# How does a nanobody hold the helices of a DUF1643 protein?

Which surface does the binder cover? It is a mostly helical patch, with greasy and aromatic spots set among charged side chains. It belongs to a DUF1643 domain-containing protein from Psychrobacter, and the binder is a nanobody, which makes contact largely through three loops, CDR1 to CDR3. All structures and outcomes here are computed, not measured, so experiments could disagree.

Target sequence: MLKQATISTCDQYRYDLIRKWNPDGKNLVSLIGLNPSTADANKDDPTLVRCMNFSKALGFDGLILVNLFAYRSTSPKAMKEFINPIGEKNNAYIIDAIARTNKTILCWGNHGSHESRDIDVLKLIRQYREEYFCFGKTKNNQPKHPLYLSKETSLESFLIL

Starting nanobody, the first template: EVQLQASGGGLVQAGGSLRLSCAASRSARSPLWDGWYRQAPGKQRELVASIAVEFVIFYPDSVKGRFAISRDNAENTVYLQMNSLKPEDTAVYYCNTAQWNEYTFWGQGTQVTVSS

Numbering simply counts along each chain and follows no antibody scheme. On the target, one helical stretch offers Asn91, Ala92, Tyr93, Ile95, Asp96, Ala99 and Arg100, with Lys89 at its beginning. Leu124, Gln127 and Tyr128 lie on another. Each candidate below is compared with the template of the moment.

## 1. I57Y + F58D + T104S

What happens when two CDR2 residues and one CDR3 residue change together? In the template, Ile57 packs against target Ala92, Tyr93 and Asp96, Phe58 lies on Arg100, and the backbone of Thr104 hydrogen-bonds to Gln127.

Result: Predicted binding is far weaker, and the template stays. The model finds no dependable placement for the candidate, so no new contacts can be read. Nor can the loss be pinned on any one edit.

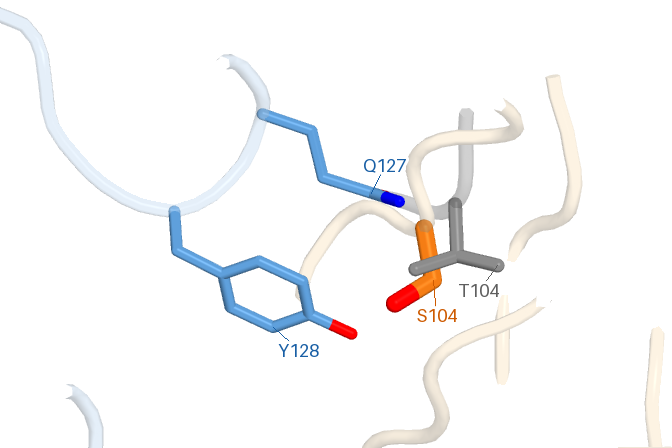
T104S laid onto the earlier design's pose, near target Gln127 and Tyr128 (old side chain gray, new one orange, target residues blue). Dashes in these pictures mark polar contacts in a single prediction; a bond that most other predictions lack is treated as absent in the text.

## 2. L32T + I57L + N96P

Can one edit in each loop be tolerated at once? Leu32 in CDR1 packs on target Asn91 and Ala92, Ile57 in CDR2 covers Ala92, Tyr93 and Asp96, and Asn96 in CDR3 hydrogen-bonds to Tyr128.

Result: The candidate ranks far worse, and the template is kept. Its predicted position is again unreliable. Threonine is more polar than leucine, which may suit Ala92 poorly, but the three effects cannot be separated.

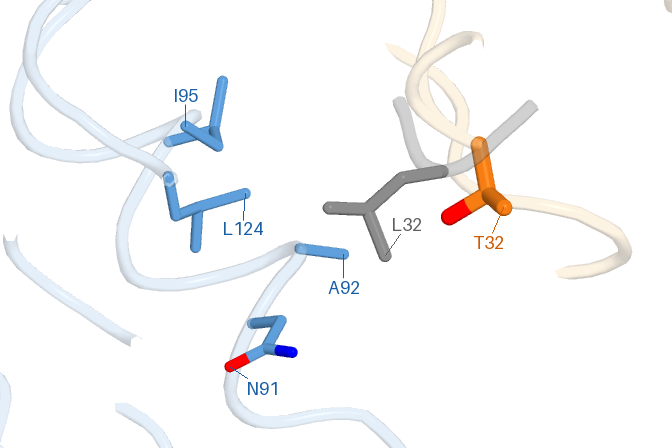
L32T laid onto the earlier design's pose, with target Asn91, Ala92, Ile95 and Leu124.

## 3. F58K

What does a positive charge do at position 58? Phe58, in CDR2, rests its aromatic ring on target Arg100.

Result: The edit is expected to hurt badly, and the template does not change. No trustworthy pose emerges. A likely reason is charge: lysine and Arg100 are both positive and should repel each other.

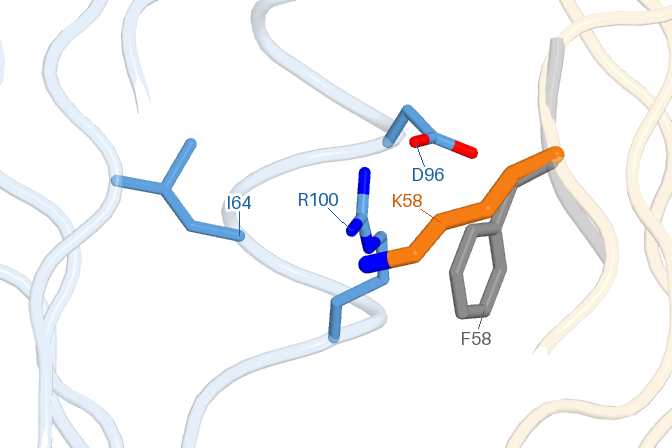
F58K laid onto the earlier design's pose, with target Ile64, Asp96 and Arg100.

## 4. F55I

Does position 55 need an aromatic ring? Phe55, also in CDR2, packs on target Lys89.

Result: In silico, the candidate underperforms the template by a wide margin, so Phe55 remains. Ile55 makes only slight contact with Lys89. The smaller side chain, lacking a ring, probably covers the lysine less well.

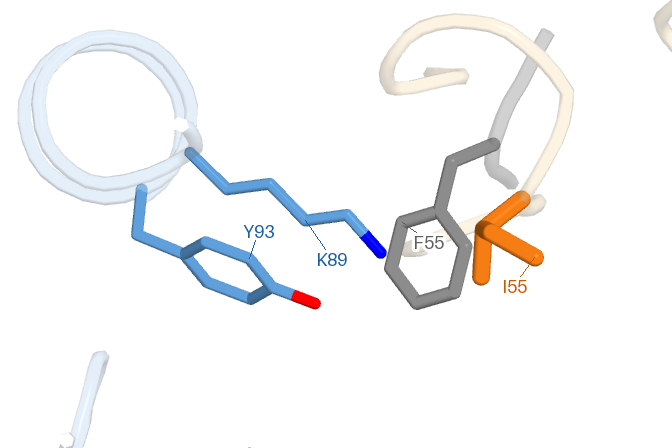
F55I beside target Lys89 and Tyr93.

## 5. A52I + A98L + T104I

What if three side chains become larger and greasier? Ala52 in CDR2 only grazes target Ala92, Ala98 in CDR3 packs on Tyr128, and Thr104 in CDR3 offers a backbone hydrogen bond to Gln127.

Result: Predicted affinity is higher, and all three edits pass into the new template. The binder shifts on the surface. Ile52 now packs on Ala92, Tyr93 and Asp96, and Leu98 on Asn91 and Ala92. Ile104 reaches Ile95, Leu124, Gln127 and Tyr128 while keeping its backbone bond. Framework Tyr37 gains a hydrogen bond to Tyr128, and Leu32 loses most of its hold on Ala92. Added greasy contact probably helps, though the edits' shares are unknown.

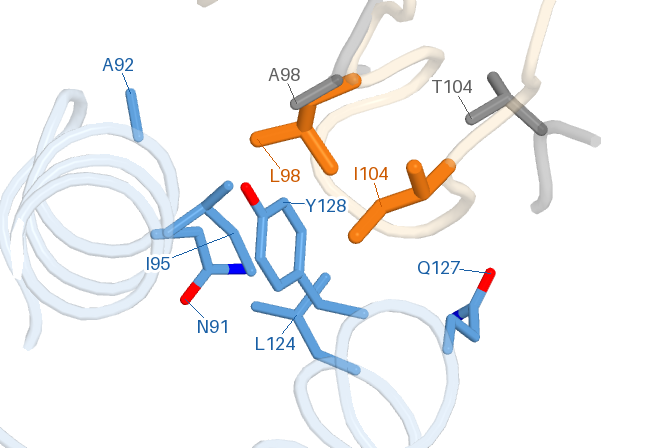
T104I and A98L, with the old binder laid onto the new pose, near target Asn91, Ala92, Ile95, Leu124, Gln127 and Tyr128.

## 6. F58Y

Does adding a hydroxyl at position 58 matter? Phe58 still packs on target Arg100 in the new template.

Result: The candidate is predicted to bind about as well as the template, which stays. Tyr58 packs on Arg100 too, and neighboring Ile57 picks up Tyr93. Keeping an aromatic ring over the arginine may be what preserves the prediction.

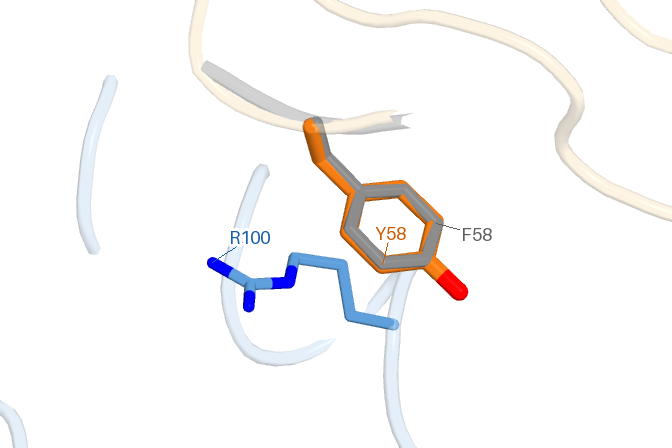
F58Y at target Arg100.

## 7. L32F + F58R + N101P

How do a larger CDR1 side chain, a charged CDR2 one and a CDR3 proline fare together? Leu32 only brushes target Glu88 and Ala92, and Phe58 covers Arg100. Asn101 packs on Asn91 and bonds to it through its backbone.

Result: Predicted binding is weaker, and the template holds. Phe32 gains Lys89, Asn91 and Ala92, and Arg58 forms salt bridges with Asp16 and Asp96, yet it also sits near the like-charged Arg100. Pro101 has no steady contact, and Leu98 trades Asn91 and Ala92 for Ile95. The losses may outweigh the gains, but no single edit can be blamed.

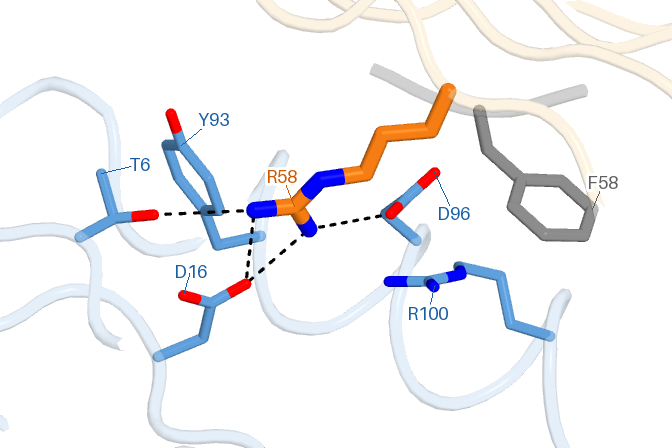
F58R among target Thr6, Asp16, Tyr93, Asp96 and Arg100.

## 8. S50K

Can position 50 carry a long, positive side chain? Ser50, in CDR2, hydrogen-bonds to target Asp96.

Result: The candidate ranks far worse, leaving the template in place. No pose can be relied on. Lysine's charge should attract Asp96, so charge does not explain the drop; its much greater size might.

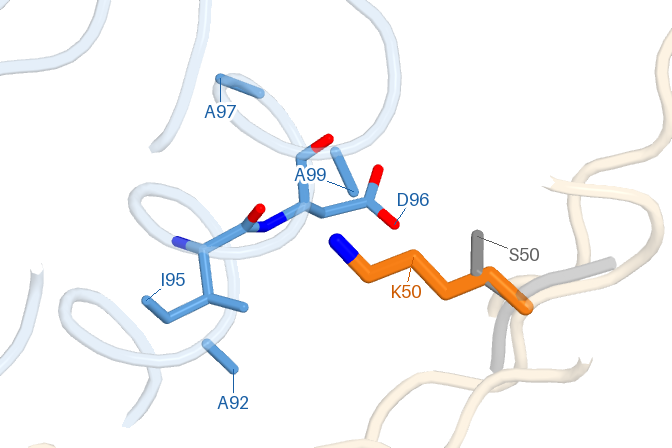
S50K laid onto the earlier design's pose, with target Ala92, Ile95, Asp96, Ala97 and Ala99.

## 9. S50N

Would a smaller polar replacement serve at the same spot? The residue being replaced is again Ser50, with its hydrogen bond to target Asp96.

Result: The edit is expected to hurt, though less than lysine does, and Ser50 stays. Asn50 keeps the bond to Asp96, but Trp33 loses its own, Leu47 leaves Arg100 and Ile52 leaves Ala92. Asparagine is also bulkier than serine, which may disturb these neighbors.

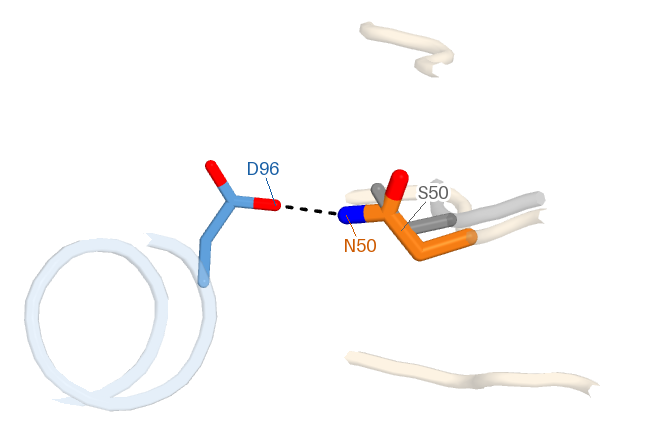
S50N at target Asp96.

## 10. W33P

What does the CDR1 tryptophan contribute? Trp33 packs on target Ala92, Ile95, Asp96 and Ala99, and hydrogen-bonds to Asp96.

Result: Predicted affinity is far lower, so the template is unchanged. The candidate has no well-defined pose. Proline has no aromatic ring and is much smaller, so it probably cannot replace that broad contact.

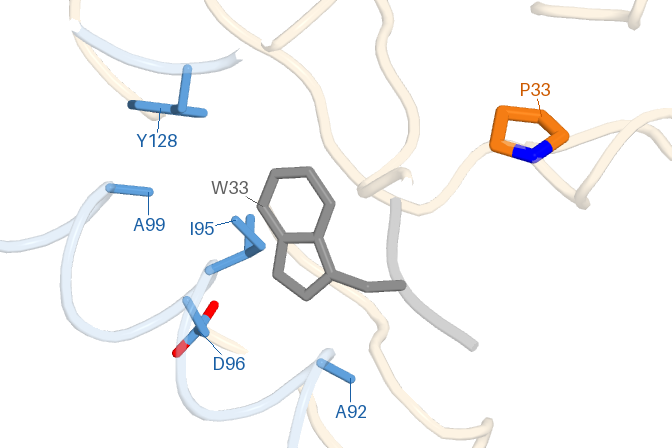
W33P laid onto the earlier design's pose, with target Ala92, Ile95, Asp96, Ala99 and Tyr128.

## 11. W33F

And if the ring is kept but made smaller? Phenylalanine takes the place of Trp33, whose contacts are those just described.

Result: The candidate outperforms the template in silico, and W33F is carried forward. Phe33 still packs on Ala92, Ile95 and Asp96, but gives up Ala99 and the bond to Asp96. Tyr37 loses its bond to Tyr128, while the side chain of Trp106 gains one to the backbone of Gln127. These mixed changes do not clearly explain the improvement.

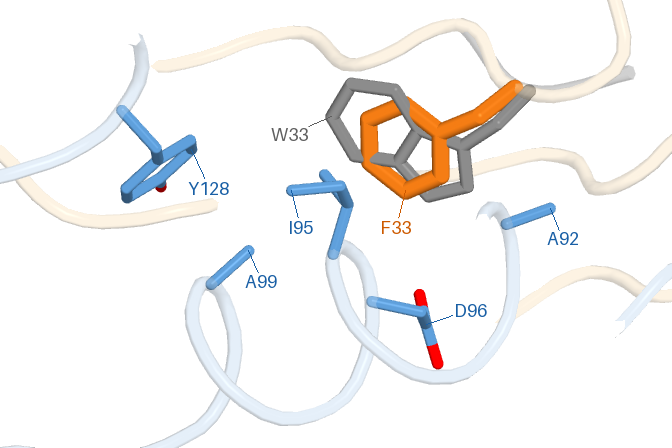
W33F near target Ala92, Ile95, Asp96, Ala99 and Tyr128.

## 12. L32V + F33Y + I52L

Do close relatives of three greasy residues work as well? Leu32 brushes target Glu88 and Ala92, Phe33 packs on Ala92, Ile95 and Asp96, and Ile52 on Ala92, Tyr93 and Asp96.

Result: Predicted binding is far weaker, and the template stays. Val32 packs on Ala92, Tyr33 drops Ala92, and Leu52 retains all its partners. Elsewhere, Ser50 loses its bond to Asp96 and Glu102 its backbone bond to Gln127, despite new contacts such as Asn96 with Tyr128. The lost bonds may matter, but the responsible edit is unclear.

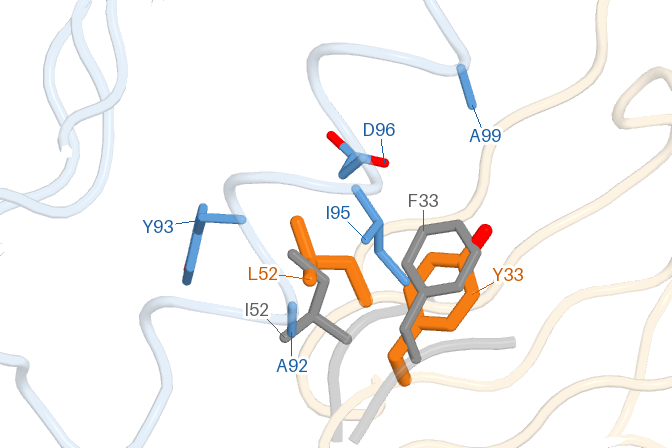
F33Y and I52L beside target Ala92, Tyr93, Ile95, Asp96 and Ala99.

## 13. I52V + F58M + Y103L

Can these positions accept other uncharged side chains? Ile52 packs on target Ala92, Tyr93 and Asp96, Phe58 on Arg100, and Tyr103 in CDR3 merely grazes Gln127.

Result: The candidate ranks worse, so none of its edits is kept. Val52 swaps Asp96 for Lys89, Met58 still covers Arg100, and Leu103 remains marginal. Asn101 loses its contacts with Asn91, and Ile104 leaves Tyr128. Those CDR3 losses are a plausible cause, with no edit singled out.

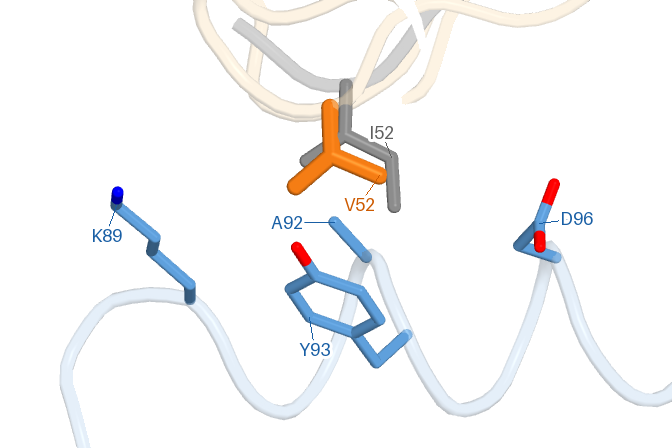
I52V near target Lys89, Ala92, Tyr93 and Asp96.

## 14. I52E

What does a negative charge do at position 52? Ile52 has the same three target partners as before: Ala92, Tyr93 and Asp96.

Result: The edit is expected to hurt severely, and Ile52 remains. The predicted placement is not dependable. Glutamate swaps a greasy side chain for a charged one and would probably be repelled by Asp96.

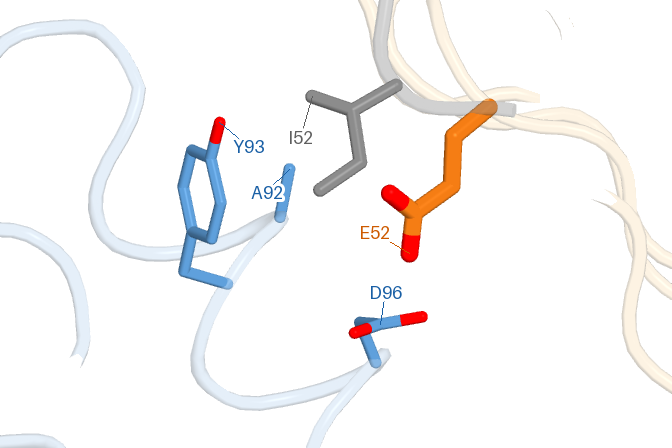
I52E with target Ala92, Tyr93 and Asp96.

## 15. F58Y

Does the tyrosine edit behave differently now that residue 33 is phenylalanine? Phe58 packs on target Arg100, as it did earlier.

Result: Predicted affinity is essentially unchanged, and the template keeps Phe58. Tyr58 also packs on Arg100, again consistent with either aromatic ring being suitable.

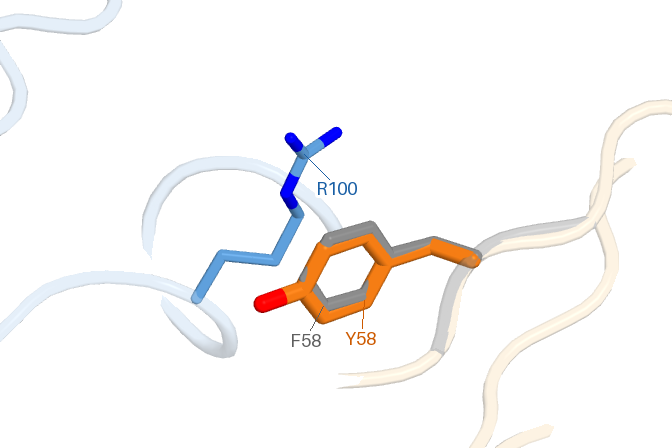
F58Y over target Arg100.

## 16. V53I + F58Y + Y103R

Can that tyrosine be combined with edits at two other positions? Val53 in CDR2 packs on target Lys89, Phe58 on Arg100, and Tyr103 barely reaches Gln127.

Result: The candidate and the template come out level, so the template stands. Ile53 and Tyr58 keep their partners, and Arg103 is as marginal as Tyr103. Trp106 loses its bond to the Gln127 backbone, with no clear predicted cost.

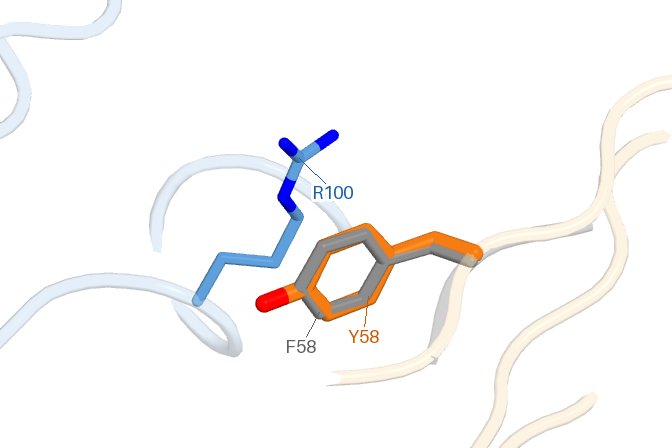
F58Y, as part of this combination, at target Arg100.

## 17. V53I + F58Y + E102S

What if the third edit falls on Glu102 instead? This CDR3 residue hydrogen-bonds to target Gln127 through its backbone; Val53 and Phe58 cover Lys89 and Arg100.

Result: No real difference in binding is predicted, and the template is retained. Ser102 keeps the backbone bond and adds one to Asn91, while Asn101 loses its contacts there and Phe33 leaves Ala92. Gains and losses may roughly cancel.

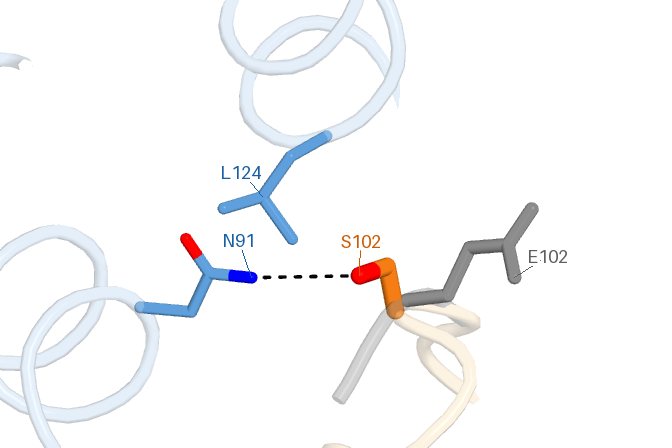
E102S near target Asn91 and Leu124.

## 18. V53I

What does the position 53 edit do alone? Val53 packs on target Lys89.

Result: The candidate performs on a par with the template, which is not replaced. Ile53 packs on Lys89 as well, and the two side chains are similarly greasy, so a small change in size seems to matter little.

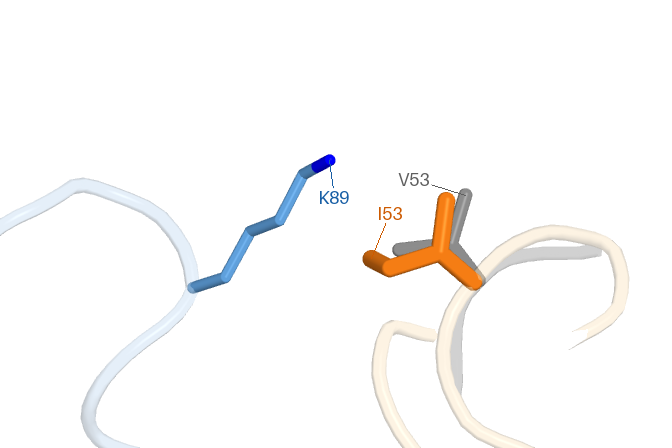
V53I beside target Lys89.

## Which design comes out on top?

The best is the template from candidate 11, which carries A52I, A98L, T104I and W33F. It is predicted to bind far better than the starting nanobody.

Final sequence: EVQLQASGGGLVQAGGSLRLSCAASRSARSPLFDGWYRQAPGKQRELVASIIVEFVIFYPDSVKGRFAISRDNAENTVYLQMNSLKPEDTAVYYCNTLQWNEYIFWGQGTQVTVSS

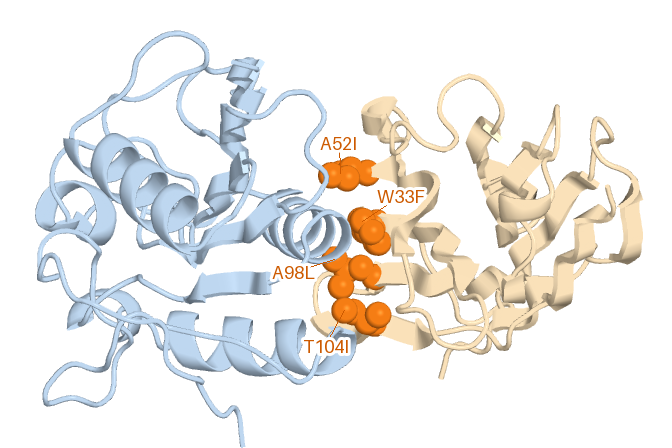
The whole final complex, target pale blue and binder pale orange, with side chains that differ from the start as orange spheres.

## What does this target want from a binder?

The predictions favor a greasy center edged by a few polar contacts. At position 33, phenylalanine ranks best against Ala92, Ile95 and Asp96; proline fails, and tyrosine was tried only in a poor combination. Position 52 favors isoleucine facing Ala92 and Tyr93. Glutamate is strongly disfavored there, while valine and leucine remain unresolved because other edits came with them. Leu98 and Ile104 arrived together with Ile52, so their separate worth is unknown.

Around that center, position 50 favors small serine beside Asp96. Position 58 favors an aromatic ring over Arg100, either phenylalanine or tyrosine, and lysine is best avoided. Near Lys89, valine and isoleucine serve equally at position 53, and phenylalanine was preferred to isoleucine at position 55 in the starting design. Backbone bonds from positions 102 and 104 to Gln127 complete the predicted interface and seem worth preserving.